The binder covers a mixed surface on the chi subunit of DNA polymerase III from Maricaulales: a helix lined with charged side chains, neighbouring loops rich in aromatic residues and prolines, and a hydrophobic patch on the strands. It is a 125-residue nanobody, numbered sequentially rather than by an antibody scheme. Every structure and effect on binding described here is computed, not measured.

Target sequence: MSDVASETSGPDYWFYHLEGSTLEGVLPDLLEKSLSRGWRVLVKLPPDKQKQFDDHLWTFRDDSFIPHGRDDEPMADWQPVLLSSDIKVATGFDIVFLLDGAEVEISEGVSRVMVMINGRSEQDVSRERGRWKALKAINASLAYYQQNERGRWEKRA

Starting nanobody: EVQLVESGGGLVQAGGSLRLFCAASGFTLGDYPTAWLRQAPGKRREWVAYINVKDQTYYADSVRDRFTISRDNAKNTVSLQMNSLKPEDTAIYFCAAQRYEGDDNLLPGPIHHHWGQGTQVTVSS

Modelled complex:
């Protein structure tokens, strides 16, 4: 039997501690950079946030284009950025963004999982510290990013 | 030096067809995601068709099955075939590319977009 598992190791998990920046300000940039790689993107979020964030992606800048859709629309399977609360397994995506403590099972083929932390919320920080610890216990590939005093993003772990 | 120029717009009867072209100079379109967007009077600009660096194509619900985006790497162009046109397709159509040349492994930061000046499409009833 071949050892294919060593060549398909799990994704890199990147945690973004948002304190000097807001999710609304940061996520569109990350989505556009993900798209520039030819990646298909899952944005996993609570159901009560889907419409709000969908509206934000349409309006955050007049000259921006982030091709996206929601999982309750007819052509959800054909969107390059999919906003979803109901998907249980991230099949067919290259990168996954986890918002507001969202969870999804990561399937083979996912290269990156981006965990977005509201750093101004002690509850969110505590929750995501727990996720970090669980992932570290299974030897996942982890990185933690935070802005320094000048607003530059630095890897802290 | 970097430029996108749209062409092919005009007046067409409802039910008709039109083909738009977007020509790039100063960079290779095939290296970047490219989209067609449109803006009708009083409305926000919206994407309608998108082609990524792997030649995968995507469409907004409003134009699915009627519009086709394609890229010609030899001519460094992207085109939009628009069939079964409706009056609500009347808009200025823009070609845009997300030209990102950084090597920052998905860190937040500015992304440079290139936009054409647009070409008018008018669909009469």
């Amino acid at each position: 039997m071949s050892d294919v598992a060593s060549e398909t190791s799990g994704p890199d998990y990147w945690f973004y501690h948002l304190e000097g920046s807001t999710l609304e300000g940061v996520l569109p940039d990350l989505l556009e950079k993900s798209l520039s790689r030819g990646w298909r993107v899952l944005v996993k979020l609570p159901p009560d946030k889907q419409k709000q964030f969908d509206d934000h992606l349409w309006t955050f800048r007049d000259d921006s284009f982030i091709p996206h859709g929601r999982d309750d629309e007819p052509m959800a399977d054909w969107q390059p950025v999919l906003l979803s609360s109901d998907i249980k397994v991230a099949t067919g995506f290259d990168i996954v963004f986890l918002l507001d403590g969202a969870e999804v099972e990561i399937s083979e083929g996912v290269s990156r999982v981006m965990v977005m932390i509201n750093g101004r919320s002690e509850q969110d920080v505590s929750r995501e510290r727990g996720r970090w610890k669980a992932l570290k216990a299974i030897n996942a590939s982890l990185a933690y990013y935070q802005q320094n005093e000048r607003g530059r993003w630095e890897k802290r772990a | 030096e970097v430029q996108l120029v749209e062409s092919g717009g005009g007046l067409v009867q409802a039910g008709g067809s039109l083909r738009l072209f977007c020509a790039a100079s100063g960079f290779t379109l095939g290296d970047y995601p490219t989209a067609w967007l449109r803006q009708a009077p009083g409305k926000r600009r919206e994407w309608v068709a998108y082609i990524n660096v792997k030649d995968q194509t995507y469409y907004a619900d409003s134009v699915r099955d009627r519009f086709t985006i394609s890229r010609d790497n030899a001519k460094n162009t992207v085109s939009l075939q628009m069939n079964s046109l409706k009056p609500e397709d009347t808009a200025i159509y823009f070609c845009a590319a997300q030209r990102y040349e950084g090597d920052d492994n998905l860190l937040p930061g500015p992304i440079h977009h290139h936009w054409g000046q647009g070409t008018q499409v008018t669909v009469s009833s």

Each trial makes substitutions in the template, meaning the best design so far, and is compared with it.

## Trial 1: K54H/Y58V

The K54H/Y58V variant is predicted to bind less strongly than the template. In the template's CDR2, K54 hydrogen-bonds to the backbone of target G38, and Y58 lies against target W78, Q79 and P80. The variant cannot be placed reliably, so its contacts are unknown. Valine may be too short to replace the ring, but neither substitution is tested separately. Both are dropped.

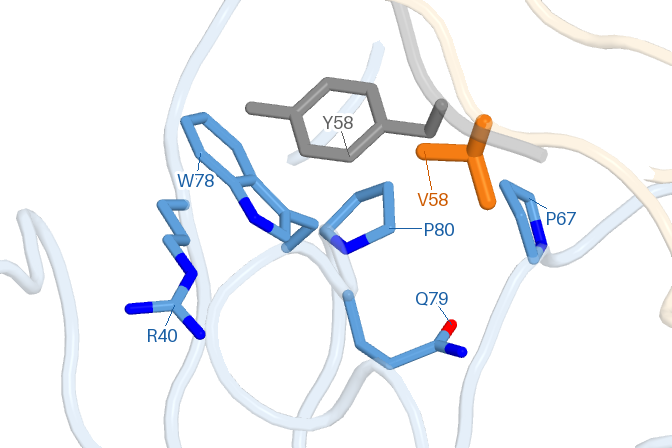
Y58V near target R40, P67, W78, Q79 and P80, with the old side chain gray, the new one orange and target residues blue. Each close-up shows one of several predicted models, with close polar atoms joined by dashes; a bond that most other predictions lack is treated as absent in the text.

## Trial 2: Q98M

Taken alone, Q98M is expected to tighten binding. In CDR3, the glutamine touches target E32 and F65 and hydrogen-bonds to the F65 backbone. Methionine gives up that bond, keeps both neighbours and reaches the nonpolar target L35. Binder G109 also gains a backbone hydrogen bond to target D29. Either gain may contribute, though the contacts do not establish the cause. Q98M joins the template.

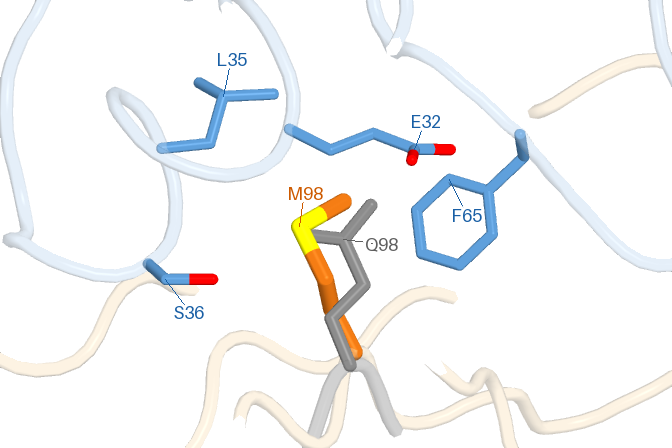
Q98M beside target E32, L35, S36 and F65.

## Trial 3: Q56F/D103I

Carrying Q56F/D103I, the nanobody is predicted to be a weaker binder than the template. Binder Q56 only grazes target G38, whereas D103 forms a salt bridge with target K33. Neither hydrophobic replacement finds a lasting partner. Losing the charge pair is a plausible cost, even though binder D104 gains one with target R37. The template stays.

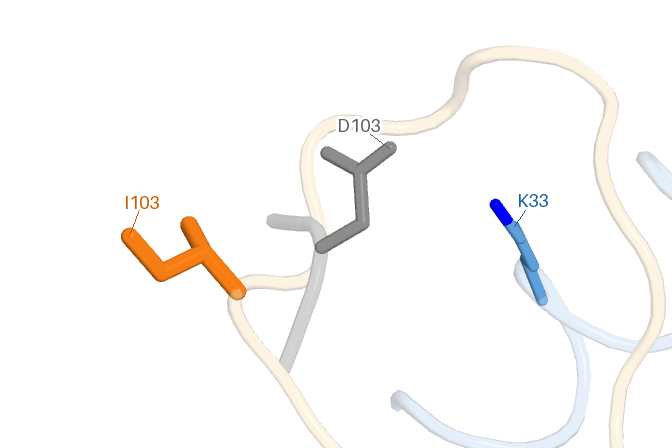
D103I beside target K33.

## Trial 4: Y58F/P108G

The Y58F/P108G variant is computed to bind more strongly than the template. F58 keeps the tyrosine's contacts with target W78, Q79 and P80, suggesting that the hydroxyl is dispensable. G108 gives up proline's packing against target Y16, V26, L30 and W153 and merely brushes target K33.

Backbone hydrogen bonds shift along CDR3: binder L106 and L107 each lose one, and G102 gains one to target R37. Glycine may let the loop settle differently, but the credit belongs to the pair, and both are carried forward.

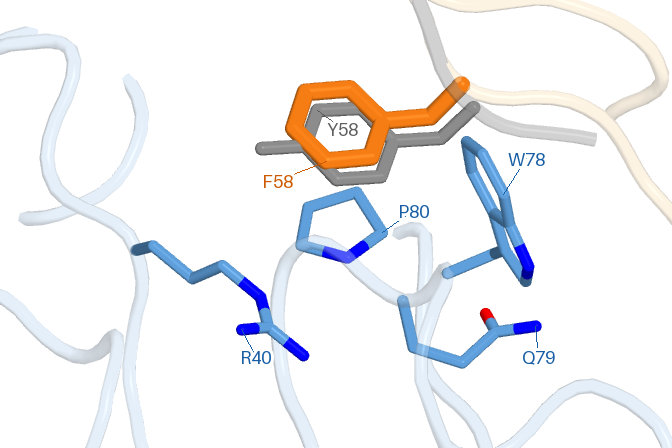
Y58F against target R40, W78, Q79 and P80.

## Trial 5: Y50N/I111F

As modelled, Y50N/I111F may well bind as tightly as the template. Binder Y50 hydrogen-bonds to the backbone of target L35 and rests on target F65, P67 and P80, while asparagine scarcely reaches the two prolines. F111 meets target E32 and K33 as isoleucine does. New packing by binder W47 and F58 may offset the lost ring. Neither substitution is kept.

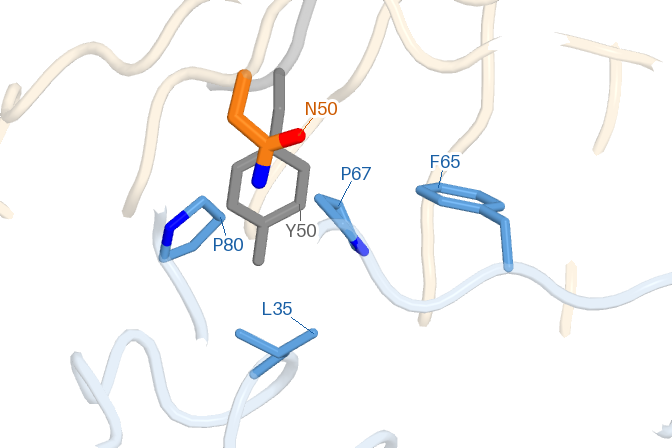
Y50N near target L35, F65, P67 and P80.

## Trial 6: M98F/Y100D

With M98F/Y100D, predicted binding is about the same as the template's. F98 retains methionine's contacts and adds target S36. D100 exchanges tyrosine's packing against target K33 and R37 for a salt bridge to K33 and contact with S36. These gains may be balanced by the hydrogen bonds lost at binder Y50, G102 and D103. The template is unchanged.

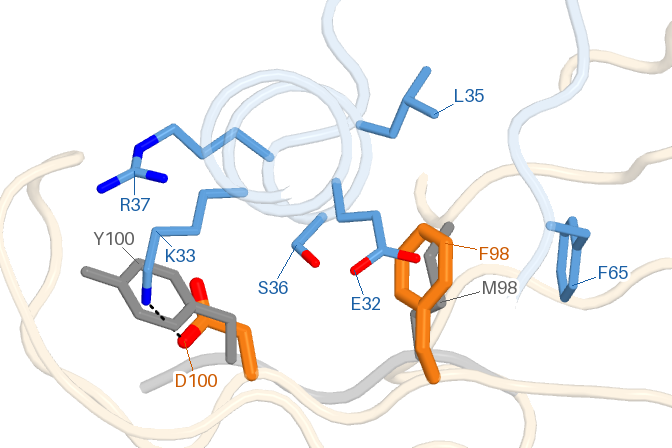
M98F and Y100D among target E32, K33, L35, S36, R37 and F65.

## Trial 7: Y100L/L107P

The Y100L/L107P variant is predicted to bind about as strongly as the template. L100 stays on target K33 and trades target R37 for S36. P107 keeps leucine's contacts with target Y16 and W153, leaving target Y145 for V26 and L30. One set of nonpolar contacts appears to stand in for another, and the pair is not adopted.

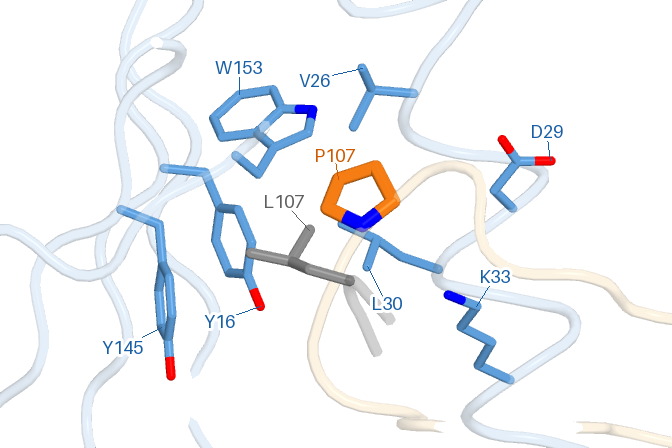
L107P among target Y16, V26, L30, Y145 and W153.

## Trial 8: Y59I

On its own, Y59I is expected to leave binding much as it is. Binder Y59 only skims target M75 and Q79, and isoleucine makes no consistent contact, so there seems little to lose. The template keeps Y59.

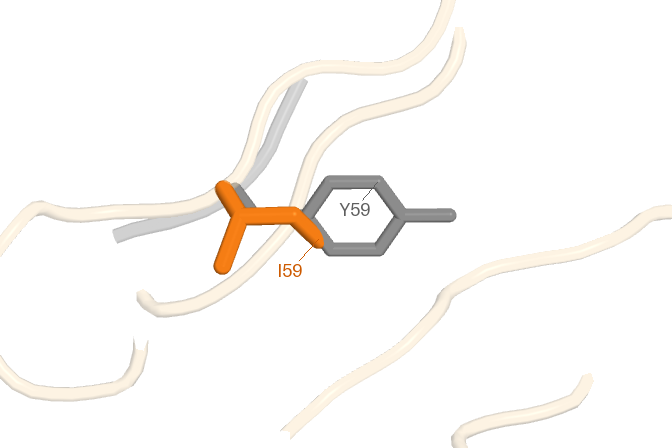
Y59I, with no target residue close enough to draw.

## Trial 9: Q56L/I111D

Carrying Q56L/I111D, the nanobody is predicted to be a far weaker binder than the template. L56 loses glutamine's marginal contact with target G38. Binder I111 lies against target E32 and K33, and aspartate replaces that packing with a negative charge close to E32. Repulsion is a likely cause, although I111D is not isolated, and binder Y50 and K54 also lose hydrogen bonds to the target backbone. Both substitutions are dropped.

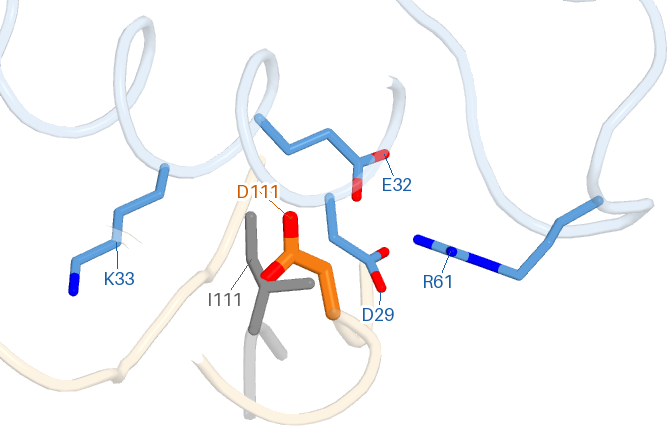
I111D near target D29, E32, K33 and R61.

## Trial 10: M98N

The M98N variant is computed to bind about as strongly as the template. Asparagine keeps target F65 but loses E32 and L35, while binder Y100 gains a backbone hydrogen bond to target S36. Methionine's extra packing therefore seems inessential, and the contacts do not clearly explain why asparagine matches it when glutamine does not. M98 stays.

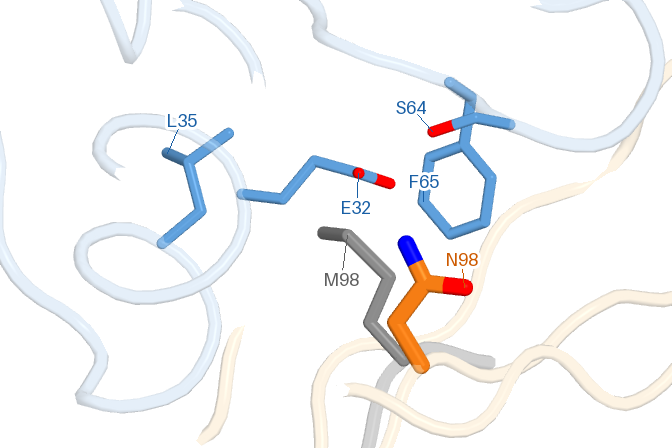
M98N near target E32, L35, S64 and F65.

## Trial 11: Y59H

By itself, Y59H may well match the template in modelled affinity. Histidine loses tyrosine's faint contacts with target M75 and Q79, and binder D61 also parts from target M75. Together with Y59I, this suggests a peripheral position. The template is unchanged.

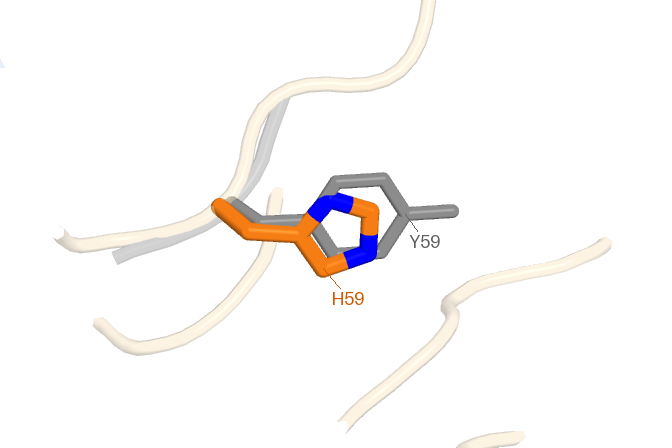
Y59H, with no target residue near enough to show.

## Trial 12: Y50K/Y100R

With Y50K/Y100R, predicted binding is far weaker than the template's. No reliable bound structure emerges, so only the old contacts offer clues. Binder Y50 sits among the nonpolar target F65, P67 and P80, where a lysine charge would be costly to bury. Binder Y100 lies on target K33 and R37, which could repel arginine. Either or both may be responsible, and neither is kept.

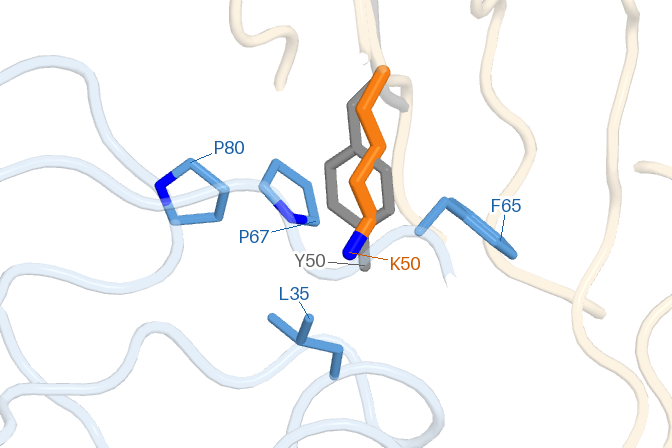
Y50K near target L35, F65, P67 and P80.

## Trial 13: A35W/N105I

The A35W/N105I variant is predicted to bind far less strongly than the template. Binder A35 touches target F65. Tryptophan adds a hydrogen bond to that residue's backbone and reaches target P67, but binder Y50 loses its own F65 contact, which suggests crowding.

Binder N105 rests against target W14 and Y145, with its backbone hydrogen-bonded to target Y16, whereas I105 lies on target K33 and R37 instead. Crowding, the shifted loop or both could explain the loss. The template stays.

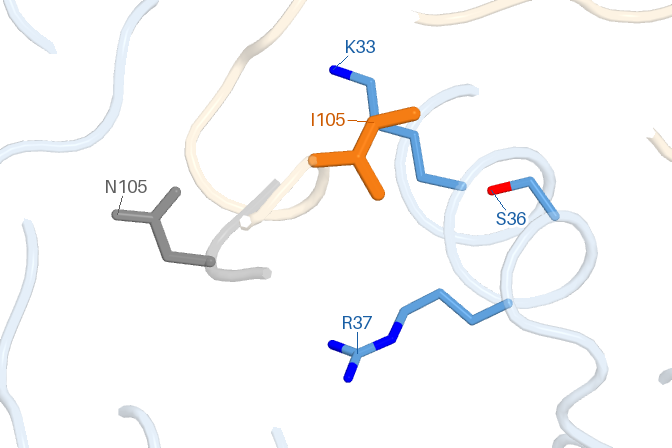
N105I near target K33, S36 and R37, with the old binder laid onto the new pose.

## Trial 14: K54G/N105Y

Taken together, K54G/N105Y is expected to bind about as tightly as the template. Glycine removes lysine's hydrogen bond to the target G38 backbone and its salt bridge with target D94. Of asparagine's partners, Y105 retains only target W14. The contacts do not explain why these losses cost so little. The pair is not adopted.

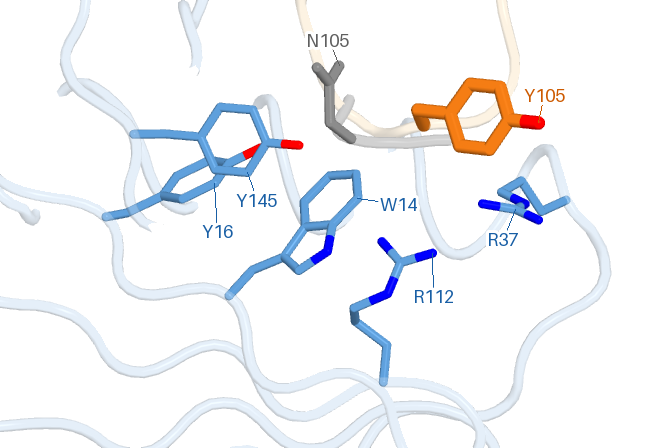
N105Y near target W14, Y16, R37, R112 and Y145.

## Trial 15: P33A/Y100W

Carrying P33A/Y100W, the nanobody is predicted to be a stronger binder than the template. In CDR1, A33 gives up proline's contact with target S36 and lightly touches target L35 and F65. W100 lies on target K33 and R37 as tyrosine does, and its larger ring may suit these long cationic side chains better. Binder W47 also gains a hydrogen bond to the target H68 backbone, and binder D104 a salt bridge with target R112. The two substitutions' shares cannot be separated, and both are kept.

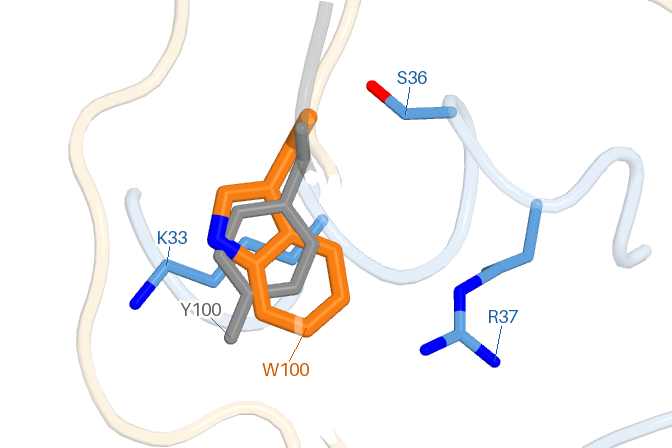
Y100W against target K33, S36 and R37.

## The resulting design

The best design carries P33A/Y58F/Q98M/Y100W/P108G. It has a confidently modelled interface and is predicted to bind far more strongly than the start.

Final nanobody: EVQLVESGGGLVQAGGSLRLFCAASGFTLGDYATAWLRQAPGKRREWVAYINVKDQTFYADSVRDRFTISRDNAKNTVSLQMNSLKPEDTAIYFCAAMRWEGDDNLLGGPIHHHWGQGTQVTVSS

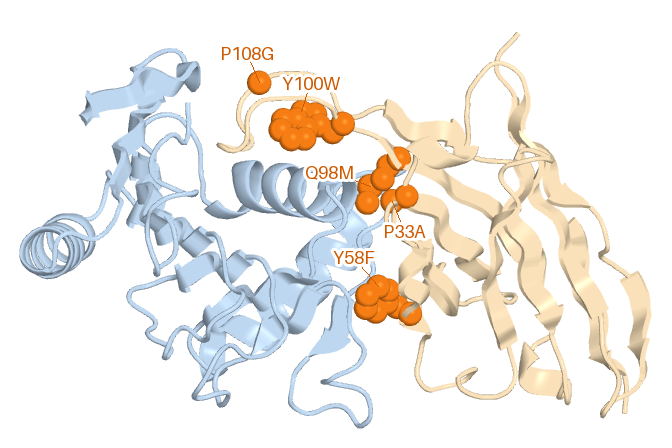
The final complex, with the target pale blue, the binder pale orange and side chains that differ from the start as orange spheres.

## What the target wants

The predictions favor a largely nonpolar enclosure for target F65, formed by binder A35, L37, Y50, A96, M98 and W115. Beside it, binder W47 and an aromatic residue at 58 cover target P67 and W78 to P80. Along the charged helix, they favor a large aromatic at binder 100 and a hydrophobic side chain at 111, with leucine or proline at 107 against target Y16 and W153. Small residues at binder 33 and 108 are favored too, though each is seen only with a second substitution. Binder position 98 accepts methionine, asparagine or, alongside Y100D, phenylalanine, and position 59 is tolerant.

The warnings all come from paired substitutions and remain inferences. The predictions argue against a negative charge at binder 111, positive charges at 50 and 100 together, a bulky 35 combined with isoleucine at 105, and loss of the ring at 58 or the acidic group at 103.